The starting design is a 68-residue minibinder modelled against an Rv3235 family protein from Nocardia, whose sequence here may cover just one domain. All structures and binding outcomes in this document are computed predictions, not experimental measurements.

Target: MATCAPASQPGECRSRIDRKTLRANRSAPAGIRRAHRVAHTVGDRAEPSEAREFVAKALRILLEVLDRRRPVAQLNTLCESALVHTVGVLVAGDHTPSRALGAAVLIKFQLFPADDHAFELIAMYQRGPRRLALAGRVERTATGWKLTALRLT

Starting binder: QSEEEEKEFREALENLHESLVEESKKNPEIPPAYYDAEKDYYVIPTDSNGKYYFVLDKKTGKYYPERQ

Predicted starting complex, target first:
Amino acid sequence: MATCAPASQPGECRSRIDRKTLRANRSAPAGIRRAHRVAHTVGDRAEPSEAREFVAKALRILLEVLDRRRPVAQLNTLCESALVHTVGVLVAGDHTPSRALGAAVLIKFQLFPADDHAFELIAMYQRGPRRLALAGRVERTATGWKLTALRLT
Amino acid sequence: QSEEEEKEFREALENLHESLVEESKKNPEIPPAYYDAEKDYYVIPTDSNGKYYFVLDKKTGKYYPERQ
């Protein structure tokens, strides 16, 4: 975990900051019925499995929006508003890179912890014969997970 | 996750980084995507304030987030 990251907490700093023992205040009223085995941890650090589930859904919908197979408004609950706007401009101008190659199909992604409530991500998707990548960031907010950054071509 | 799939992922990420660096040269952005020739790194910002970056280390093929 050597990080070249000046973010750095080159691994170790990060692990000390976690305060893993404080998985408190998970009393999200609504919504958490299935994961209700999760008791008191929500306020301290975001759970990777929650982020992973969100990202799988959000990236699929995002790619379909970029293909003009879904309205941009479906991103309103998945992306922060600045990102929704940016994607909307891209779609309206038909400036989505490589769209002529075919519809995008998500292949896989990886998450990297960034902050207590955020992950950076990379993903691979395919358009026709070509494998393509994107990079981005997801954050847990009071209203749920949201994509907050996206880089693709 | 197979070795071939990891190789494809790495190649796609390299292509992404090259494209973003070239786009940043044509249409300057803040913060920029750039290539660091001294370290042989591609550096791609992932937020508008330039606090978070992804780094591709071309010598090792490793991708990782970086903060600063």
């Amino acid at each position: 975990m050597a990080t070249c990251a000046p973010a750095s907490q080159p691994g170790e700093c990060r692990s000390r900051i976690d305060r893993k023992t404080l998985r408190a205040n998970r009393s999200a009223p609504a919504g958490i019925r299935r994961a209700h085995r999760v008791a008191h941890t929500v306020g301290d650090r975001a759970e990777p499995s929650e982020a992973r589930e969100f990202v799988a859904k959000a990236l699929r919908i995002l790619l379909e929006v970029l293909d003009r197979r879904r309205p941009v408004a479906q991103l309103n609950t998945l992306c922060e508003s600045a990102l929704v706007h940016t994607v909307g401009v891209l779609v309206a101008g038909d400036h989505t890179p490589s769209r002529a190659l075919g519809a995008a199909v998500l292949i896989k992604f990886q998450l990297f912890p960034a902050d207590d409530h955020a992950f950076e991500l990379i993903a691979m998707y395919q358009r026709g014969p070509r494998r393509l990548a994107l990079a981005g960031r997801v954050e847990r907010t009071a209203t749920g997970w949201k994509l907050t950054a996206l880089r693709l071509t | 996750q197979s070795e071939e799939e990891e190789k494809e992922f790495r190649e796609a990420l390299e292509n992404l980084h090259e494209s973003l660096v070239e786009e940043s040269k044509k249409n300057p952005e803040i913060p920029p995507a750039y290539y660091d020739a001294e370290k042989d790194y591609y550096v791609i910002p992932t937020d508008s304030n330039g606090k978070y970056y992804f780094v591709l280390d071309k010598k090792t093929g490793k991708y990782y987030p970086e903060r600063q």

The binder's first helix lies across the target's strands. Its Phe9, Leu13 and Leu16 cover a nonpolar patch that includes target Ile122, Met124, Ala133 and Leu134, while nearby glutamates pair with target Lys108 and Arg131. From the binder's own sheet, Phe54 and Pro65 meet target Phe112 and Glu120, and the backbone of binder Pro45 hydrogen bonds to target Arg151.

Each candidate carries one binder mutation and is compared with the baseline, the best design up to that point.

## Position 44

What happens when a strand residue loses its side chain, as in Ile44Gly? The candidate ranks worse. Isoleucine rests against target Arg151, whereas glycine makes no lasting contact. The binder moves and gains a salt bridge to target Arg137, but its Glu29 and Pro45 both lose their bonds to target Arg151. The isoleucine probably helps hold that arginine among its partners.

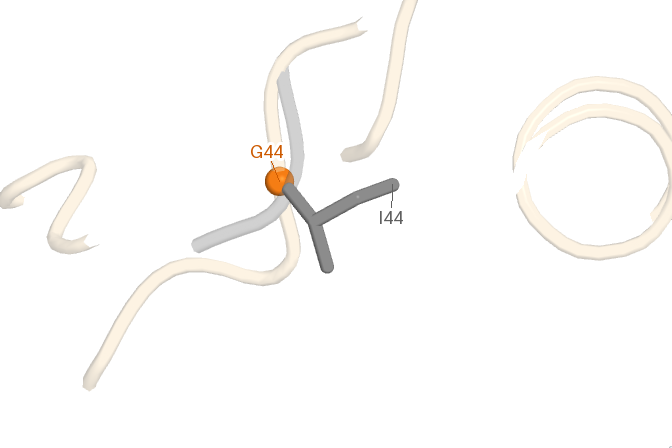
Ile44Gly is shown with the old side chain in gray and the new residue in orange, while target residues, blue in these close-ups, are too distant to appear. Each close-up shows one of several predicted models, with close polar atoms joined by dashes; a bond that most other predictions lack is treated as absent in the text.

## Tyrosine at 16

How does the helix take a larger side chain in Leu16Tyr? Predicted binding is weaker. Tyrosine keeps leucine's contacts with target Ala133, Leu134 and Leu152, extends to Ala135 and Thr153, and hydrogen bonds to the Arg151 backbone. However, binder Ala12 and Leu13 leave target Ala133, so the wider reach may come at the expense of the neighbouring helical turn.

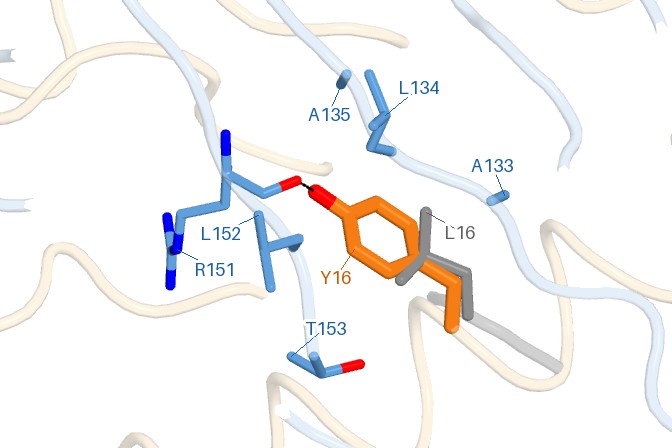
Leu16Tyr is shown beside target Ala133, Leu134, Ala135, Arg151, Leu152 and Thr153.

## Position 65

What does an aromatic ring do in the last strand, with Pro65Tyr? The mutation is predicted to be tolerated, without advantage. Tyrosine touches target Phe112 and Glu120, as proline does, and adds Ala114. Helix contacts are both won and lost as the binder resettles, and the changes seem to cancel. Proline stays.

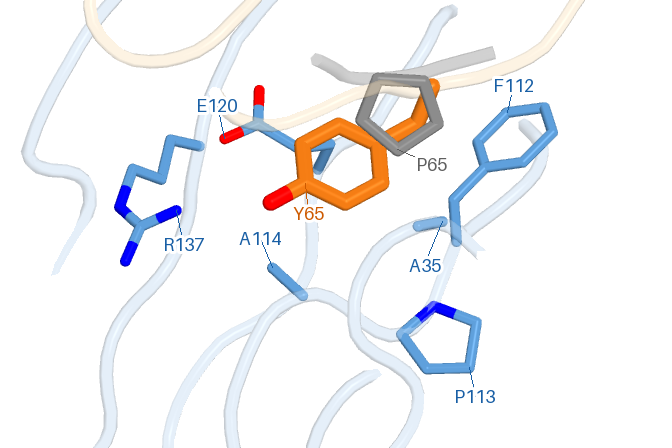
Pro65Tyr is shown near target Phe112, Ala114 and Glu120.

## Position 20

Farther along the helix, how does Leu20Tyr fare? It scores below the baseline. Leucine spans target Arg151 and Thr153, but tyrosine keeps only the arginine. Binder Ser19 also leaves target Thr153, and binder Glu29 loses its salt bridge to target Arg151. The long, flat ring appears to fit the target's chain end less well than leucine.

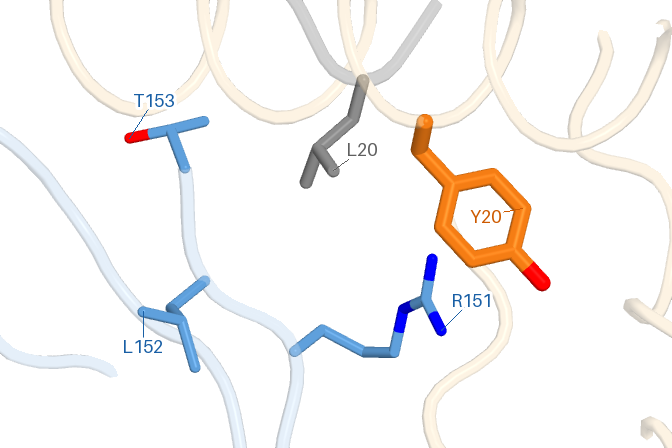
Leu20Tyr is shown with target Arg151, Leu152 and Thr153.

## Position 66

What comes of removing a negative charge with Glu66Ala? The result is a large predicted gain. Neither glutamate nor alanine holds a steady contact with the target, so the effect looks indirect. The binder repositions: its Glu8 picks up target Lys108 and Met124, and its Phe9 reaches target Phe109, while its Ala12 and Leu13 leave target Ala133.

Similar helix changes accompany Pro65Tyr without benefit, so these contacts alone do not explain the gain. Ala66 is carried into the new baseline.

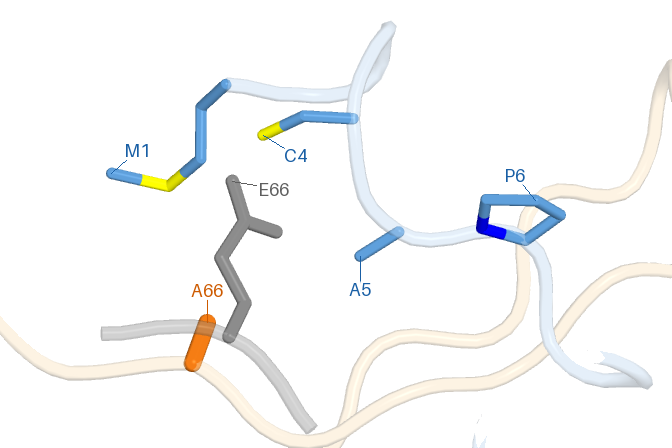
Glu66Ala is shown with target Met1, Cys4, Ala5 and Pro6.

## Isoleucine at 46

What if a loop hydroxyl gives way to hydrocarbon, in Thr46Ile? This candidate ranks better. In the current baseline, threonine lies against target Ala135, and isoleucine covers both Ala135 and Gly136. Such small residues leave a surface that a larger nonpolar side chain can plausibly fill.

The binder's last strand also engages a target loop, with binder Tyr64 on target Arg34 and a backbone hydrogen bond between binder Pro65 and target Ala35. Although binder Arg67 comes near the like-charged target Arg137, the balance is favourable, and Ile46 joins the baseline.

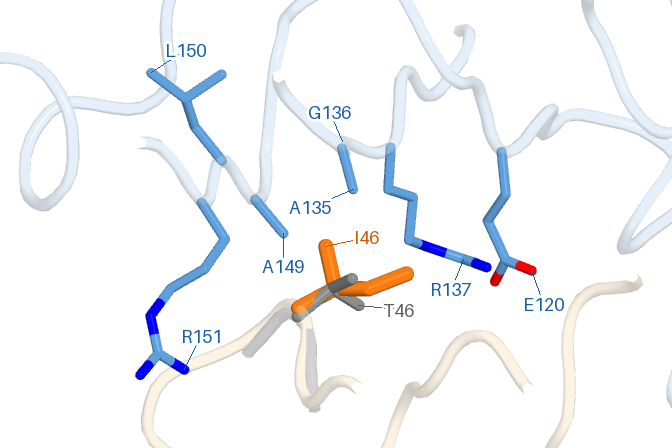
Thr46Ile is shown among target Glu120, Ala135, Gly136, Arg137 and Arg151.

## Phenylalanine at 16

How does a ring without a hydroxyl behave, in Leu16Phe? It scores level with the baseline, and leucine remains. Phenylalanine adds target Ala135, Arg151 and Thr153 to leucine's contacts, but binder Phe54 loses target Ala135 and binder Tyr63 loses target Ile122. As with tyrosine, extra bulk seems to displace other contacts. The two rings are tested on different baselines, so their difference cannot be pinned on the hydroxyl.

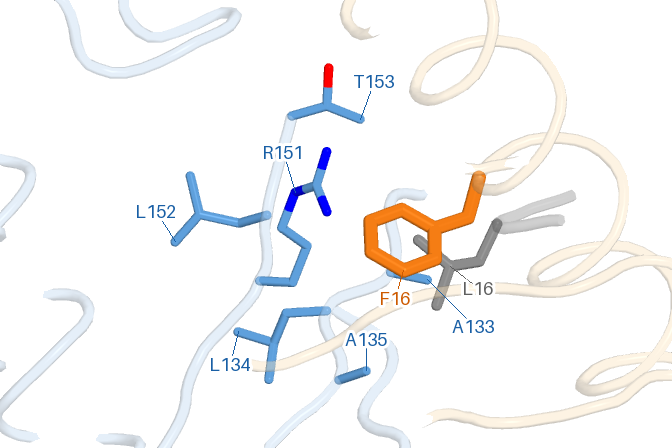
Leu16Phe is shown beside target Ala133, Leu134, Ala135, Arg151, Leu152 and Thr153.

## Asparagine at 46

What does a polar amide bring to the loop, with Ile46Asn? Predicted binding is far weaker. Asparagine hydrogen bonds to target Glu120 and the Gly136 backbone, yet gives up isoleucine's contact with Ala135, which binder Phe54 loses too. The new bonds probably cannot repay the lost nonpolar cover and the cost of stripping water from an amide.

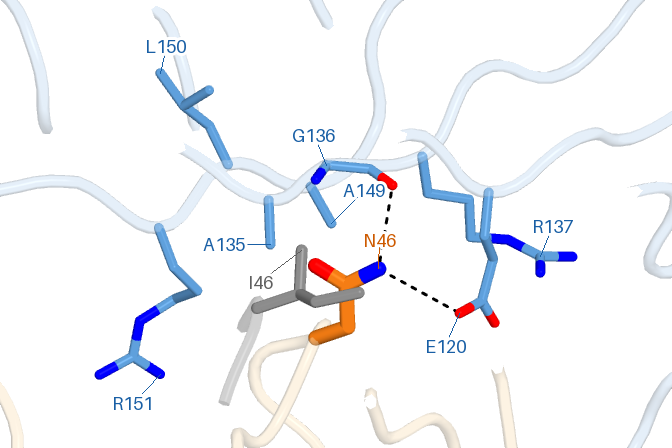
Ile46Asn is shown with target Glu120, Ala135, Gly136 and Arg137.

## Position 12

How does the helix respond to Ala12Pro? The ranking is essentially unchanged. Alanine touches target Met124, while proline sits against Arg131, Leu132 and Ala133. Salt bridges from binder Glu5 and Glu8 to target Lys108 and Arg131, respectively, disappear, and binder Glu5 bonds to target Gln110 instead. This looks like an even trade, though proline generally strains a helix. Alanine is kept.

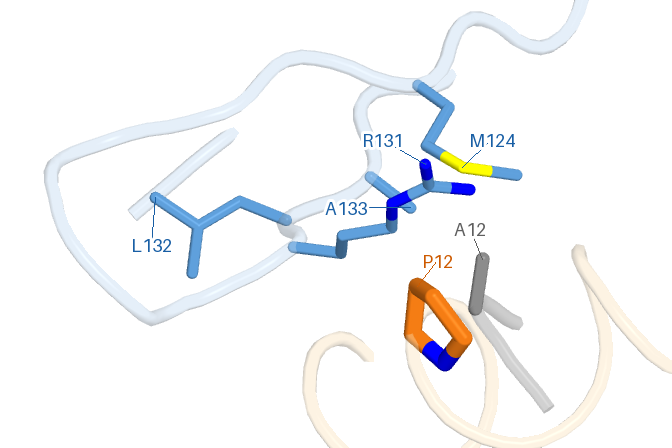
Ala12Pro is shown near target Met124, Arg131, Leu132 and Ala133.

## Serine at 46

And what of a small polar side chain, in Ile46Ser? It brings a large predicted loss. Serine hydrogen bonds to target Glu120 but leaves both Ala135 and Gly136, and the helix's contacts rearrange. Isoleucine thus outranks threonine, asparagine and serine, which suggests that nonpolar bulk matters more here than hydrogen bonding.

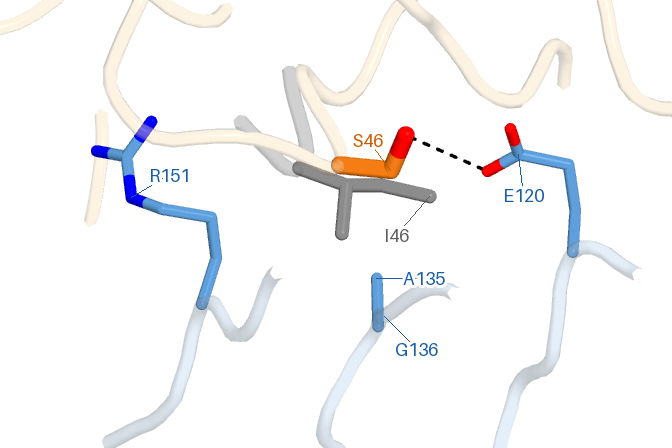
Ile46Ser is shown with target Glu120, Ala135, Gly136 and Arg151.

## Position 38

Does reversing a loop charge with Glu38Lys matter? The candidate ranks about the same, so glutamate stays. The binder shifts, but neither side chain engages the target consistently. This charge presumably faces solvent.

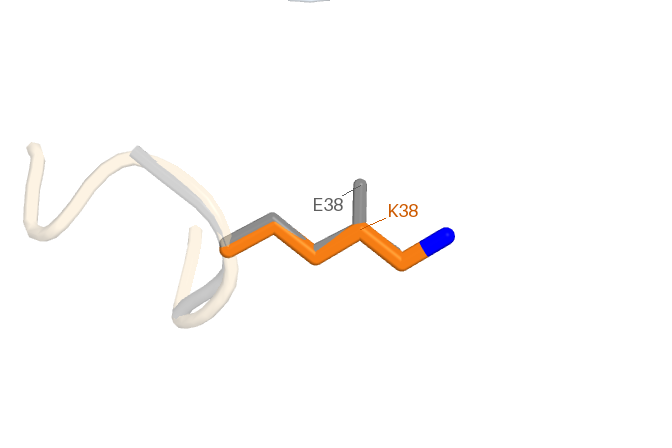
Glu38Lys is shown with no target residue near enough to draw.

## Position 35

What follows when Tyr35Glu swaps a ring for an acid? Predicted binding holds steady, and the baseline stands. Tyrosine only grazes target Arg26, and glutamate forms no lasting contact, even with that oppositely charged residue. There seems to be little at this position to lose.

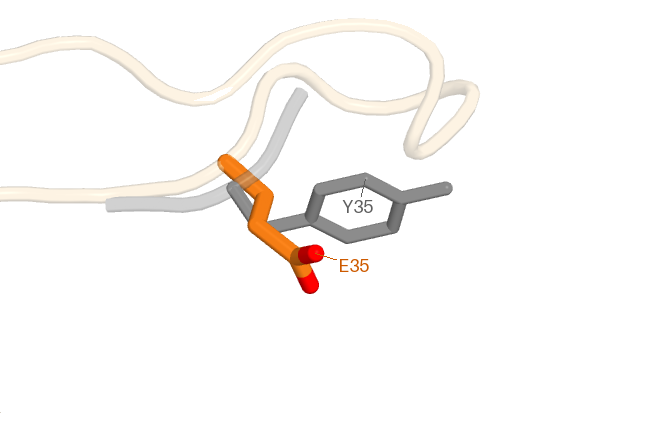
Tyr35Glu is shown with no target residue in drawing range.

## Position 52

What is a single hydroxyl worth, in Tyr52Phe? Its removal is predicted to be tolerated, with no gain to carry forward. Tyrosine both leans on target Arg137 and hydrogen bonds to it, while phenylalanine keeps only the ring contact. The bond apparently adds little, perhaps because water can replace it.

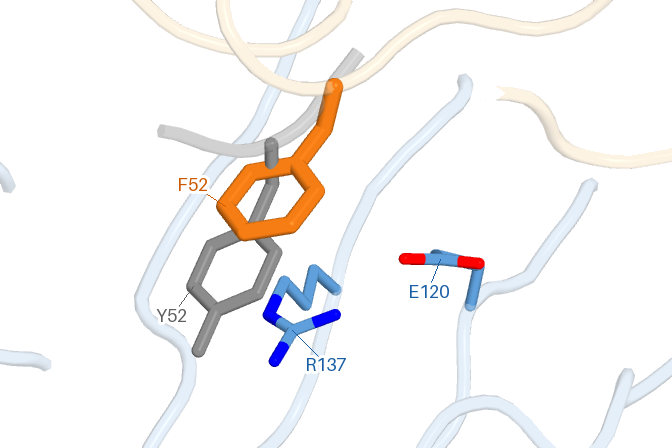
Tyr52Phe is shown beside target Glu120 and Arg137.

## Position 34

How does the first strand take Tyr34Leu? It scores alongside the baseline, which keeps its tyrosine. The ring meets target Ala24 and Ala28, whereas leucine meets Ser27 and Ala28. Either side chain seems able to supply this modest contact.

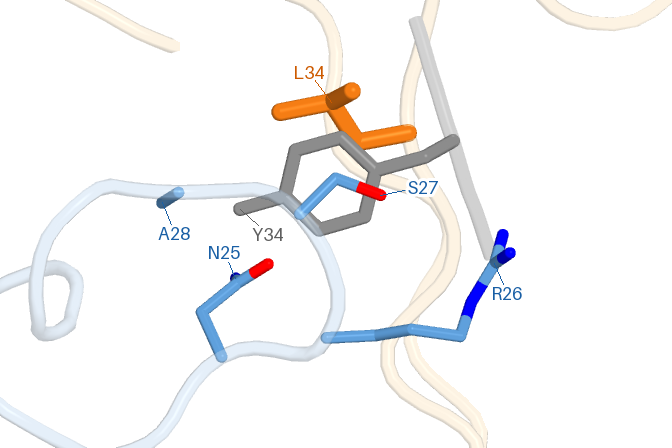
Tyr34Leu is shown near target Asn25, Arg26, Ser27 and Ala28.

## Position 55

What happens when Val55Tyr enlarges the neighbour of binder Phe54? The mutation is predicted to be severely damaging. Neither residue holds on to the target, yet binder Leu16 loses target Ala133, binder Leu20 loses target Thr153, and the backbone of binder Pro31 loses its bond to target Arg151. Adjacent strand side chains point in opposite directions, so tyrosine may crowd the binder's own structure and disturb the helix.

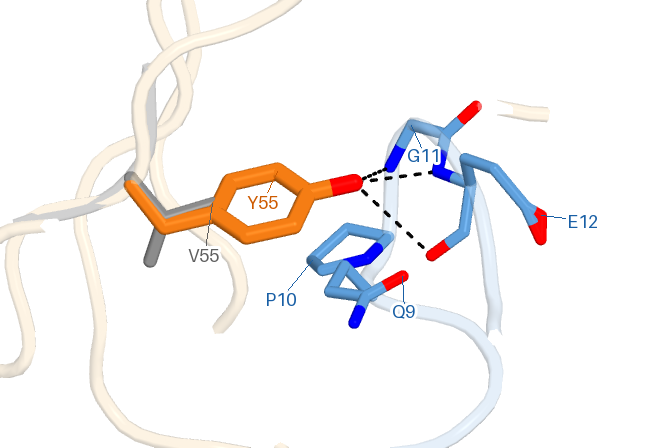
Val55Tyr is shown with target Gln9, Pro10, Gly11 and Glu12.

## Position 19

What changes with Ser19Ala in the helix? The candidate ranks neither better nor worse, and serine is retained. Both residues touch target Thr153. Serine makes no hydrogen bond to the target here, so a methyl group plausibly serves equally well.

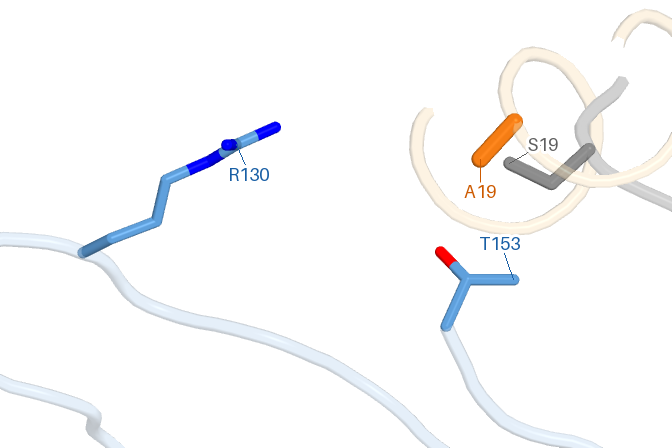
Ser19Ala is shown with target Arg130 and Thr153.

## Position 64

How does a flexible amide compare with a ring, in Tyr64Gln? The outcome is a predicted loss. Tyrosine lies against target Arg34, while glutamine merely brushes it, Ile32 and Phe112. Binder Pro65 and Arg67 lose their backbone hydrogen bonds to target Ala35 and Arg33, and binder Tyr53 leaves target Ile32. The ring probably steadies this target loop against the binder's strand.

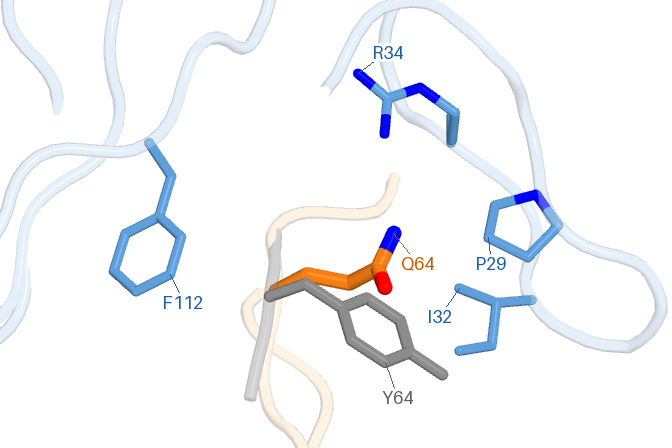
Tyr64Gln is shown among target Pro29, Ile32, Arg34 and Phe112.

## The resulting design

The best design combines Glu66Ala and Thr46Ile. It ranks far better than the start, and its interface is predicted with confidence.

Final binder: QSEEEEKEFREALENLHESLVEESKKNPEIPPAYYDAEKDYYVIPIDSNGKYYFVLDKKTGKYYPARQ

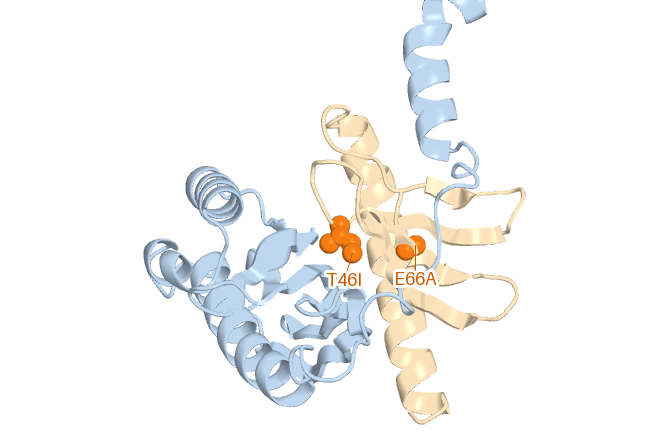
The final complex is shown with the target in pale blue, the binder in pale orange and the side chains that differ from the start as orange spheres.

So what does this target want from a binder? The predictions favour nonpolar cover across its strands. Binder Phe9, Leu13, Phe54 and Tyr63 gather around target Ile122, with binder Glu5 and Glu8 supplying nearby salt bridges, though none of these is tested by mutation.

Among the tested binder positions, the models prefer isoleucine at 46 over target Ala135 and Gly136, and an aromatic ring at 64 against target Arg34. Leucine suits 20, and leucine or phenylalanine suits 16. At positions without steady target contact in the final model, they favour keeping Ile44 and Val55 and placing alanine rather than glutamate at 66. Positions 12, 19, 34, 35, 38, 52 and 65 accept the replacements tried.

The predictions argue against polar side chains at 46, glycine at 44, glutamine at 64, and tyrosine at 16, 20 or 55. An added hydrogen bond or a bigger ring is not expected to help when it costs the packing already in place.